# A nanobody against a Gfo/Idh/MocA oxidoreductase from Okeania

A helical tryptophan offers its broad indole ring at one edge of the binding site on this Gfo/Idh/MocA family oxidoreductase from an unclassified Okeania. The target sequence may represent a single domain, and the binder is a nanobody (VHH). All structures and outcomes are computed, with each verdict coming from a prediction of the interface and none from an experiment.

Target sequence: MTDTLRFGIVGTGWIARVIAQGLVDAKNCALVGVASRSISRAQEFGQQFGDVKGFDSWQDLIAWSGVDAIYIATPTALKEEIAVVAAQQKKHVLVDKPFY

Starting nanobody: QVQLVESGGGLVQAGGSLRLSCAASGSLSGIIVMGWYRQAPGKQRELVAAISRKGLAGYADSVKGRFTLSRDNAKNTVYLQMNSLKPEDTAVYYCNVAGLRSYWGQGTQVTVSS

Predicted structure:
């Protein structure tokens, strides 16, 4: 029996849109949250993909009990910080390149 | 679990065209997105284009309007059509598939001469 993995995305750029569509299309995955520094962009982005909760901070998305995995779709400078915080909170972390 | 076979690189004059292919095989059910990165000598690897299973594609600003990414789901293959090539497009191009795990091709060299 395979549970559905609940994903949050950090970022609302072009790559975030492609990832979000991929998650909606996949089996055993769901998009449940999106974070942006702008709550209105997060909410507008989420509405395109269904019942997706918008957050105005990536820290709040990561801390949310409704998410299991974080896809980091932000510029490179923030990826390491976000990945470390997500790992500390025992969330799965996915990035668009290898992380050490 | 996922194998990627890249092809289509080579040497081309500025203004010319190349078409890269990446065929994916193996355990494909967990793939969320496929795409292309590139790495020029002395530079960091950068995302060029990505496409979802149903064909939603996106592009880096540096290639928008010149590159087109498409996919053939029956063959699990993505194609990067590169038109109006510039010397600045010279790089090793890497196919990537991403999901819960990420897989990378071996890379194919694209060289654009002036």
């Amino acid at each position: 029996m395979t549970d559905t993995l609940r994903f949050g995305i950090v970022g609302t750029g072009w790559i975030a849109r492609v990832i979000a569509q991929g998650l909606v299309d996949a089996k055993n995955c769901a998009l449940v949250g999106v974070a942006s520094r702008s709550i209105s962009r997060a909410q507008e982005f989420g509405q395109q993909f269904g019942d997706v909760k918008g957050f105005d901070s990536w820290q709040d998305l990561i801390a949310w009990s409704g998410v299991d995995a974080i896809y980091i779709a932000t510029p490179t400078a923030l990826k390491e910080e976000i990945a470390v915080v997500a790992a500390q909170q025992k969330k799965h972390v996915l990035v668009d390149k290898p992380f050490y | 679990q996922v194998q990627l076979v890249e092809s289509g690189g080579g040497l081309v004059q500025a203004g010319g065209s190349l078409r890269l292919s990446c065929a994916a095989s193996g355990s494909l059910s967990g793939i969320i997105v496929m795409g292309w990165y590139r790495q020029a000598p002395g530079k960091q690897r950068e995302l060029v284009a990505a496409i979802s299973r149903k064909g939603l594609a996106g592009y880096a600003d540096s290639v928008k309007g010149r590159f087109t990414l498409s996919r053939d789901n029956a063959k699990n293959t993505v194609y990067l059509q590169m038109n109006s090539l510039k010397p600045e497009d010279t790089a090793v191009y890497y196919c990537n598939v991403a999901g819960l795990r990420s897989y990378w091709g071996q890379g194919t060299q694209v060289t654009v001469s002036s």

Numbering runs sequentially along each chain and follows no antibody scheme. At the start, the binder's framework Leu47 and CDR2 Ala50 cover that tryptophan, target Trp14. CDR1 and CDR2 lie along the target helix as far as Asp25, while CDR3 reaches Leu5 on a strand. Each round makes substitutions in the reference, the best nanobody so far, and is compared with it.

## CDR1 and CDR2 along the helix

Round 1 introduces I51V, S52D and Y59T in CDR2, and predicted affinity decreases sharply. In the reference, binder Ser52 rests against target Gln21, while Ile51 and Tyr59 only graze Val18 and Trp14. The variant has no reliable pose. A carboxylate may be hard to accommodate against the helix, but the three changes cannot be separated.

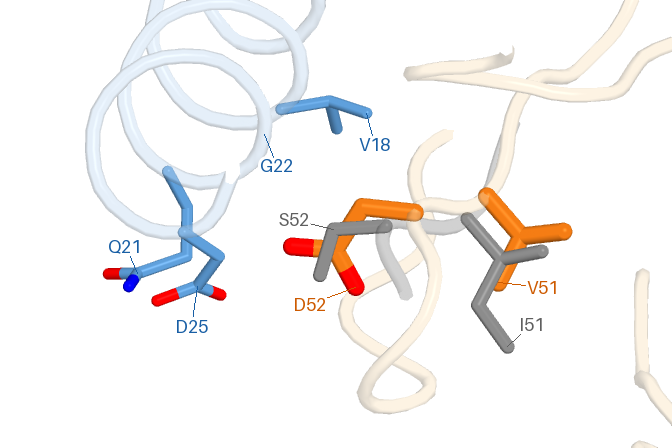
S52D and I51V near target Val18, Gln21, Gly22 and Asp25, with old side chains gray, new ones orange and target residues blue. These views use one predicted model apiece and draw its polar contacts as dashes; some don't hold up in repeat predictions, and the text doesn't count them.

Round 2 pairs V33I in CDR1 with S52A, and predicted binding is improved. Binder Ile33 keeps valine's contacts with target Val18 and Ile19, Ala52 still meets Gln21, and the backbone of binder Lys54 gains a hydrogen bond to target Asp25. An extra carbon against the aliphatic patch and one fewer hydroxyl to bury could both help. Both substitutions enter the reference.

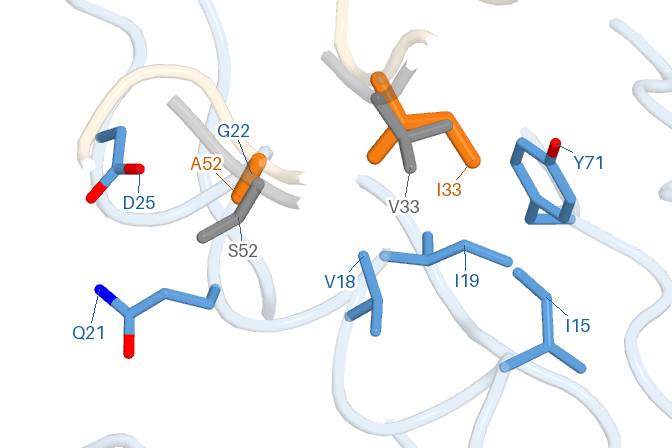
V33I and S52A beside target Val18, Ile19 and Gln21.

With I32W and A52P in round 3, predicted binding is essentially unchanged. Binder Ile32 contacts target Gly22 and Leu23, and tryptophan extends this to Phe7, Ile19, Tyr71 and Leu94. Pro52 stays against Gln21. However, binder Lys54 loses its bond to Asp25, and binder Leu56 trades packing on Arg17 and Gln21 for a backbone hydrogen bond to Gln21. Gains and losses may cancel, and neither change is kept.

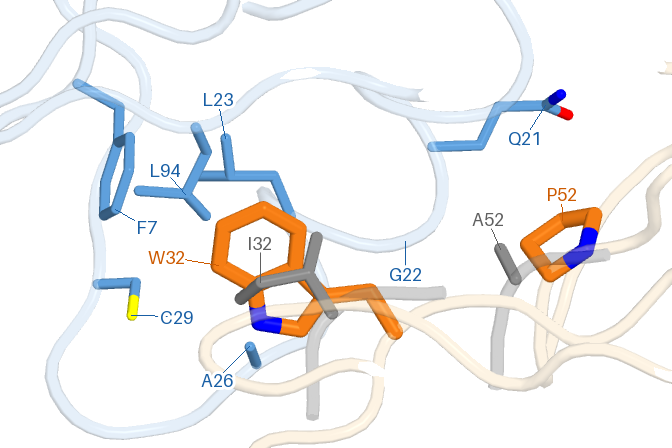
I32W and A52P with target Phe7, Gln21, Gly22, Leu23 and Leu94.

The round 4 variant, I32F with I33L, underperforms badly in silico. Binder Phe32 adds target Tyr71 to its contacts, but Leu33 retains only Ile19 and releases Val18. The Lys54 bond to target Asp25 and the Leu100 contact with target Leu5 also disappear, suggesting that the reshaped CDR1 disturbs the seating of the other loops.

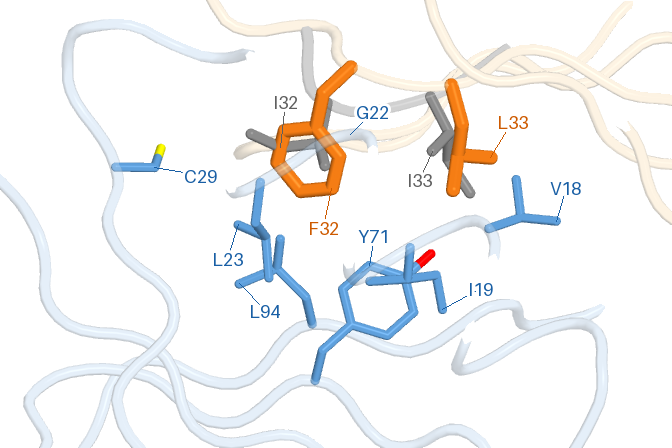
I32F and I33L among target Val18, Ile19, Gly22, Leu23 and Tyr71.

## The CDR2 flanks and CDR3

Round 5 combines K54R, Y59L and G99N and comes out behind in the prediction. Binder Arg54 keeps the positive charge and the packing against target Asp25 but lacks the backbone hydrogen bond. Leu59 and, in CDR3, Asn99 remain marginal to target Trp14 and Leu94. The lost bond may matter more than a contact gained between binder Trp104 and target Lys97.

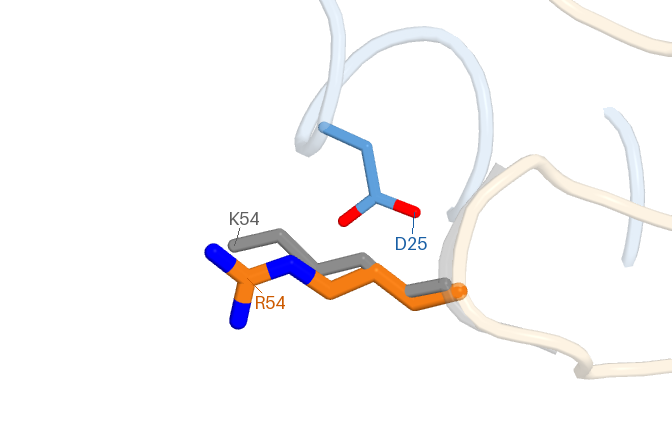
K54R next to target Asp25.

Y59Q and A98T, in round 6, have a neutral predicted effect. Binder Gln59 skims target Trp14 as tyrosine does, and Thr98 brushes Leu94 as well as the Tyr71 that alanine skirts. Binder Ala50 picks up packing on Trp14, but neither new side chain engages firmly, and the reference stands.

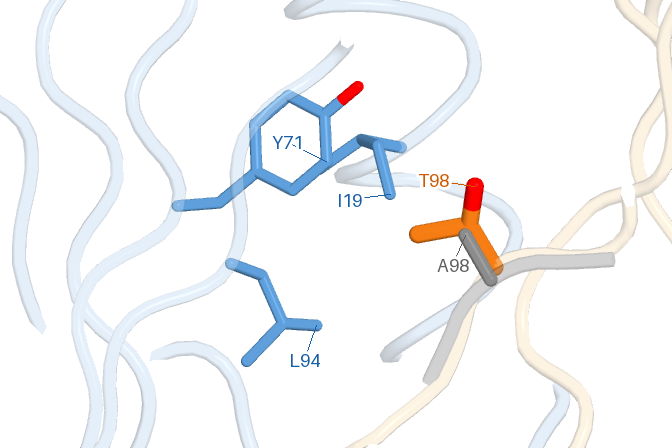
A98T near target Ile19, Tyr71 and Leu94.

In round 7, A52F and L56V cause a large decrease in predicted affinity. Binder Ala52 and Leu56 both lie against target Gln21 in the reference, with Leu56 also reaching Arg17, whereas the variant cannot be placed with confidence. A phenyl ring plausibly crowds the helix where a methyl group fits, although the shorter Val56 may contribute.

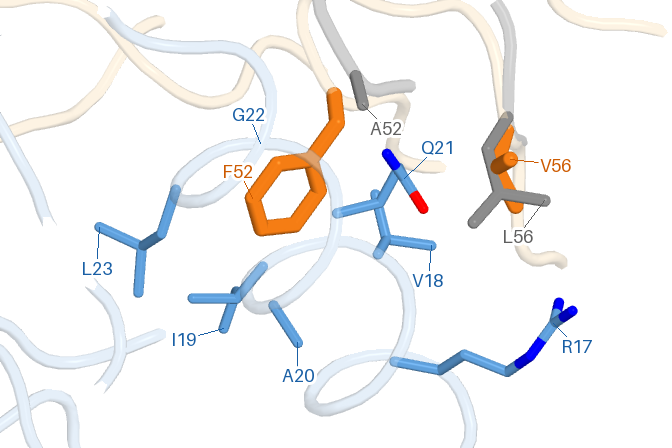
A52F and L56V, overlaid on the earlier design's pose, with target Arg17, Val18, Gln21 and Gly22.

Predicted binding is also strongly reduced in round 8, with G58D and L100I. Binder Asp58 presses on target Trp14, which glycine only approaches. Ile100 keeps leucine's contact with Leu5 and exchanges His92 for Phe7. The contacts do not clearly explain the loss, though a charge against the indole may be costly.

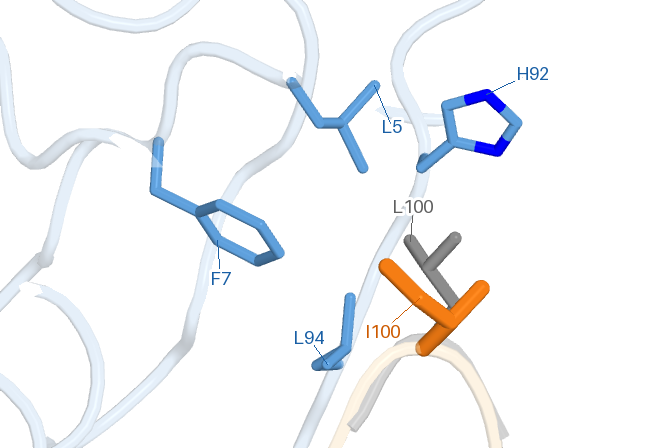
L100I with target Leu5, Phe7, His92 and Leu94.

Round 9 brings I33L, R53Y and G99P, and the predicted effect is strongly negative. Binder Leu33 holds both target Val18 and Ile19 this time, Tyr53 gives up arginine's faint contact with Asp25, and Pro99 settles against Tyr71 and Leu94. As in the earlier Leu33 variant, the Lys54 bond to Asp25 and the Leu100 contact with Leu5 are lost. The recurrence casts suspicion on leucine, but proline could also distort CDR3.

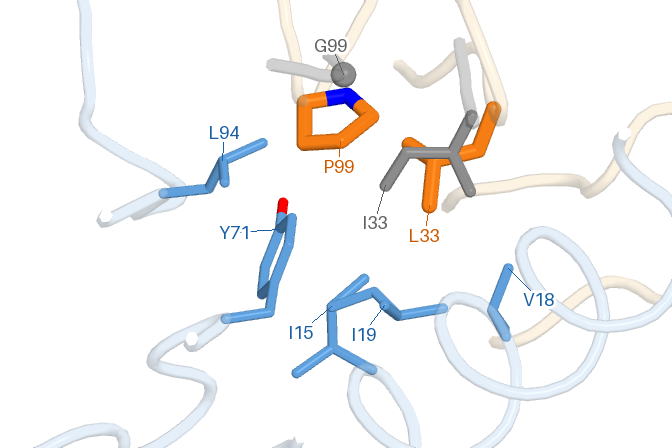
I33L and G99P near target Val18, Ile19, Tyr71 and Leu94.

## CDR3 against the strands and adjoining loop

Round 10 makes A98N, L100F and R101V in CDR3, and predicted affinity increases. Where alanine hardly reaches target Tyr71, binder Asn98 hydrogen-bonds to Tyr71, Asp96 and the Val95 backbone. Phe100 covers target Leu5, Phe7 and Cys29 in place of leucine's Leu5 and His92, while position 101 still has no stable contact. Binder Ile32 also gains Tyr71, and Leu56 gains Val18. An amide among polar groups and a ring on a hydrophobic patch both seem well matched, and all three substitutions are carried forward.

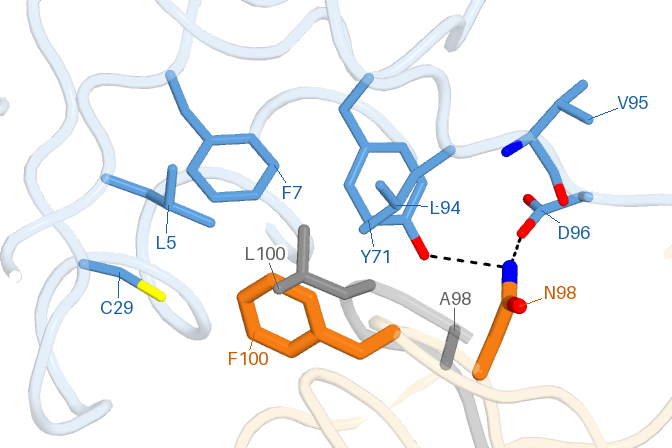
L100F and A98N with target Leu5, Phe7, Cys29, Tyr71, Val95 and Asp96.

Y59I and the reversion F100L underperform in silico in round 11. Binder Ile59 stays peripheral to target Trp14, and Leu100 retains only Phe7 of the ring's partners. Binder Ile32, Leu56 and Trp104 lose target Tyr71, Val18 and Phe99, respectively. This fits a useful role for Phe100, without excluding an effect of Y59I.

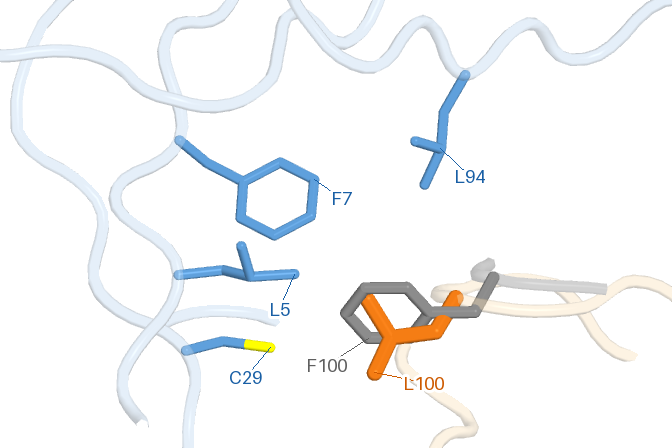
F100L beside target Leu5, Phe7 and Cys29.

Round 12 tests I31V, L56G and N98H, leaving predicted binding about level. Position 31 in CDR1 remains off the interface, and Gly56 surrenders leucine's packing on target Val18 and Gln21. Binder His98 hydrogen-bonds to target Tyr71 and the backbones of Val95 and Asp96, and packs against all three. Histidine thus appears able to fill asparagine's role, but the reference is retained.

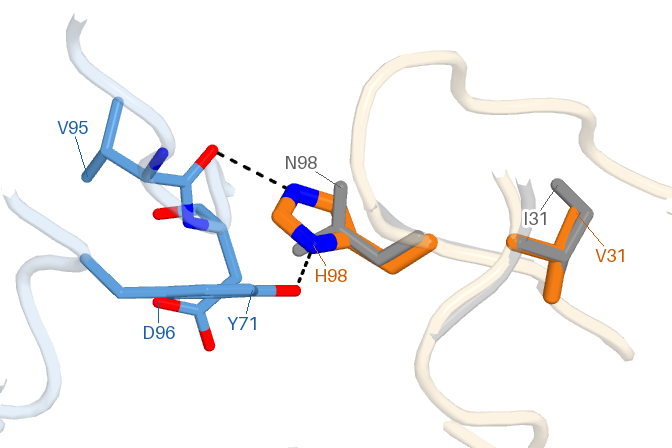
N98H and I31V, with target Tyr71, Val95 and Asp96.

## The loops around Ile19, Gln21 and Asp25

The round 13 variant, I31V with M34W in CDR1, comes out ahead in the prediction. Neither position makes steady contact with the target before or after, yet binder Ile32 between them gains target Ile19. The benefit may be indirect, through the shape of the loop. Since I31V also appears in a neutral variant, Trp34 is the likelier cause, though it is not isolated. Both join the reference.

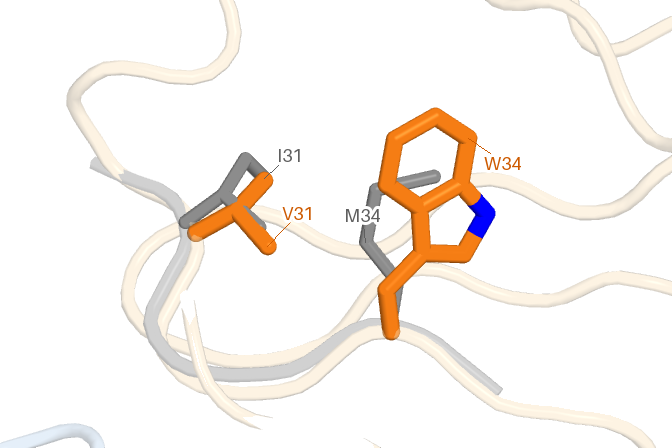
I31V and M34W, with no target residue close enough to be drawn.

In round 14, K54Y and G99L greatly reduce predicted binding. Binder Tyr54 touches target Asp25 without lysine's charge or backbone hydrogen bond, and the reference's bond from the Arg53 backbone to Asp25 is lost too. Leu99 packs on target Tyr71 and Leu94, which glycine scarcely reaches, while binder Ile32 loses Ile19 and Tyr71. The added bulk may displace CDR1.

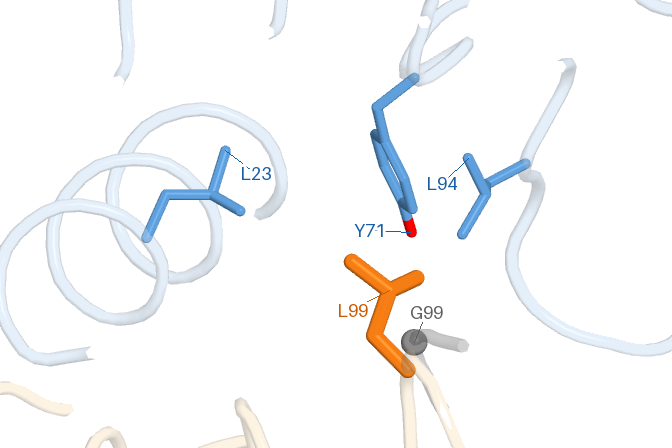
G99L against target Leu23, Tyr71 and Leu94.

A52H, N98L and G99M put round 15 far behind in the prediction. No dependable pose emerges to compare with the reference, where binder Ala52 meets target Gln21 and Asn98 bonds to Tyr71. Leucine cannot form that side-chain bond, and histidine and methionine enlarge two small residues, so any of the three could be responsible.

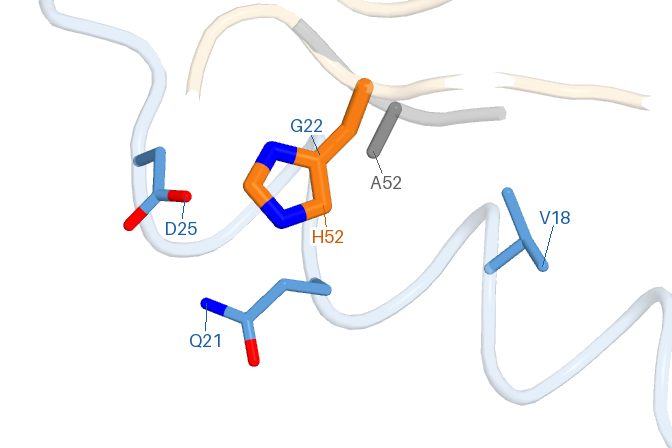
A52H near target Val18, Gln21, Gly22 and Asp25.

For A57P and Y59F in round 16, the predicted effect is negative. Like their predecessors, binder Pro57 and Phe59 only graze target Val18 and Trp14. Nearby, binder Arg53 and Lys54 both lose their backbone bonds to Asp25, and Leu56 leaves Val18. Proline's constrained backbone may reshape CDR2.

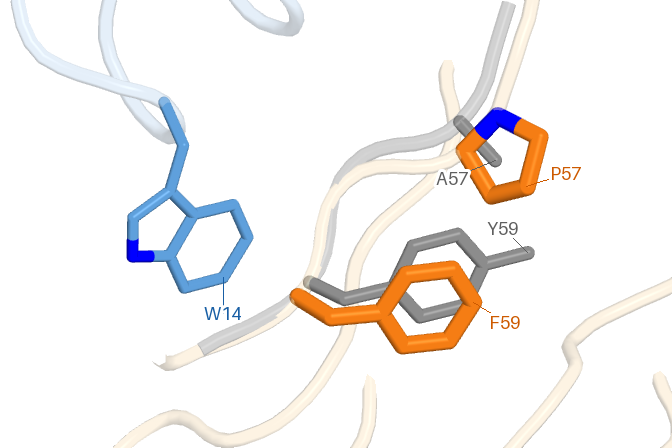
A57P and Y59F beside target Trp14.

Round 17 introduces R53H and L56Y, with no clear change in predicted affinity. Binder His53 preserves arginine's packing and backbone bond to target Asp25, so a full positive charge seems dispensable here. Tyr56 adds target Arg17 to leucine's Val18 and Gln21 without evident benefit, and neither change is adopted.

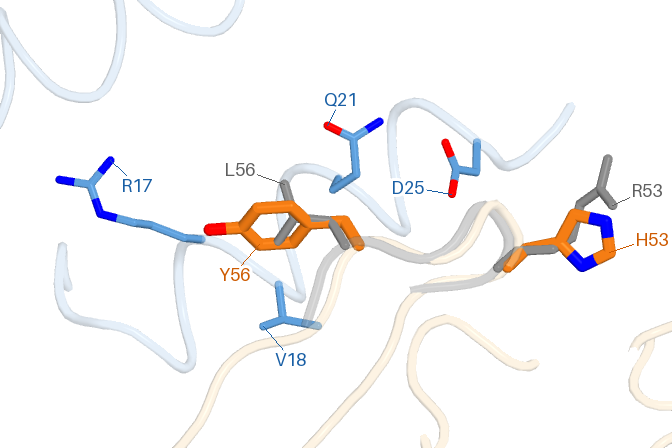
L56Y and R53H with target Arg17, Val18, Gln21 and Asp25.

## What the target favors

The best design comes from round 13 and carries I31V, V33I, M34W, S52A, A98N, L100F and R101V. It far outperforms the starting nanobody in silico, and its interface is predicted with confidence.

Final nanobody: QVQLVESGGGLVQAGGSLRLSCAASGSLSGVIIWGWYRQAPGKQRELVAAIARKGLAGYADSVKGRFTLSRDNAKNTVYLQMNSLKPEDTAVYYCNVNGFVSYWGQGTQVTVSS

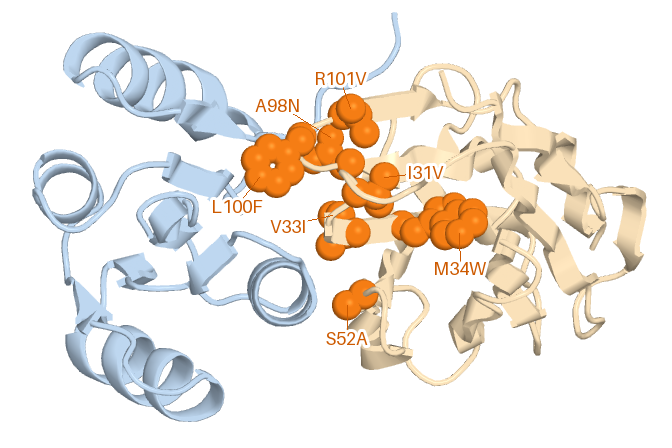
The final complex, with the target pale blue, the binder pale orange and side chains that differ from the start as orange spheres.

Along the target helix, the predictions favor hydrophobic binder residues: Ile32 against Ile19, Gly22, Leu23 and nearby Tyr71, and Ile33 against Val18 and Ile19. They favor a small residue at binder position 52, facing Gln21, and a CDR2 shape that presents the backbones of positions 53 and 54 to Asp25. Position 56 appears more tolerant of size.

In CDR3, they favor a hydrogen-bonding side chain at 98, asparagine or histidine, for target Tyr71 and the Val95–Asp96 loop, and phenylalanine at 100 for Leu5, Phe7 and Cys29. The framework completes the interface, with binder Leu47 and Ala60 on target Trp14, and Arg45, Tyr94 and Trp104 around target Phe99.

Changes to avoid, as far as combined substitutions can show, are charged or bulky residues at binder position 52, leucine at 33, proline at 57, aspartate at 58, and replacement of Lys54 or Gly99. Each appears only in variants with reduced predicted binding. Extra packing by one side chain does not reliably raise predicted affinity when contacts elsewhere are lost.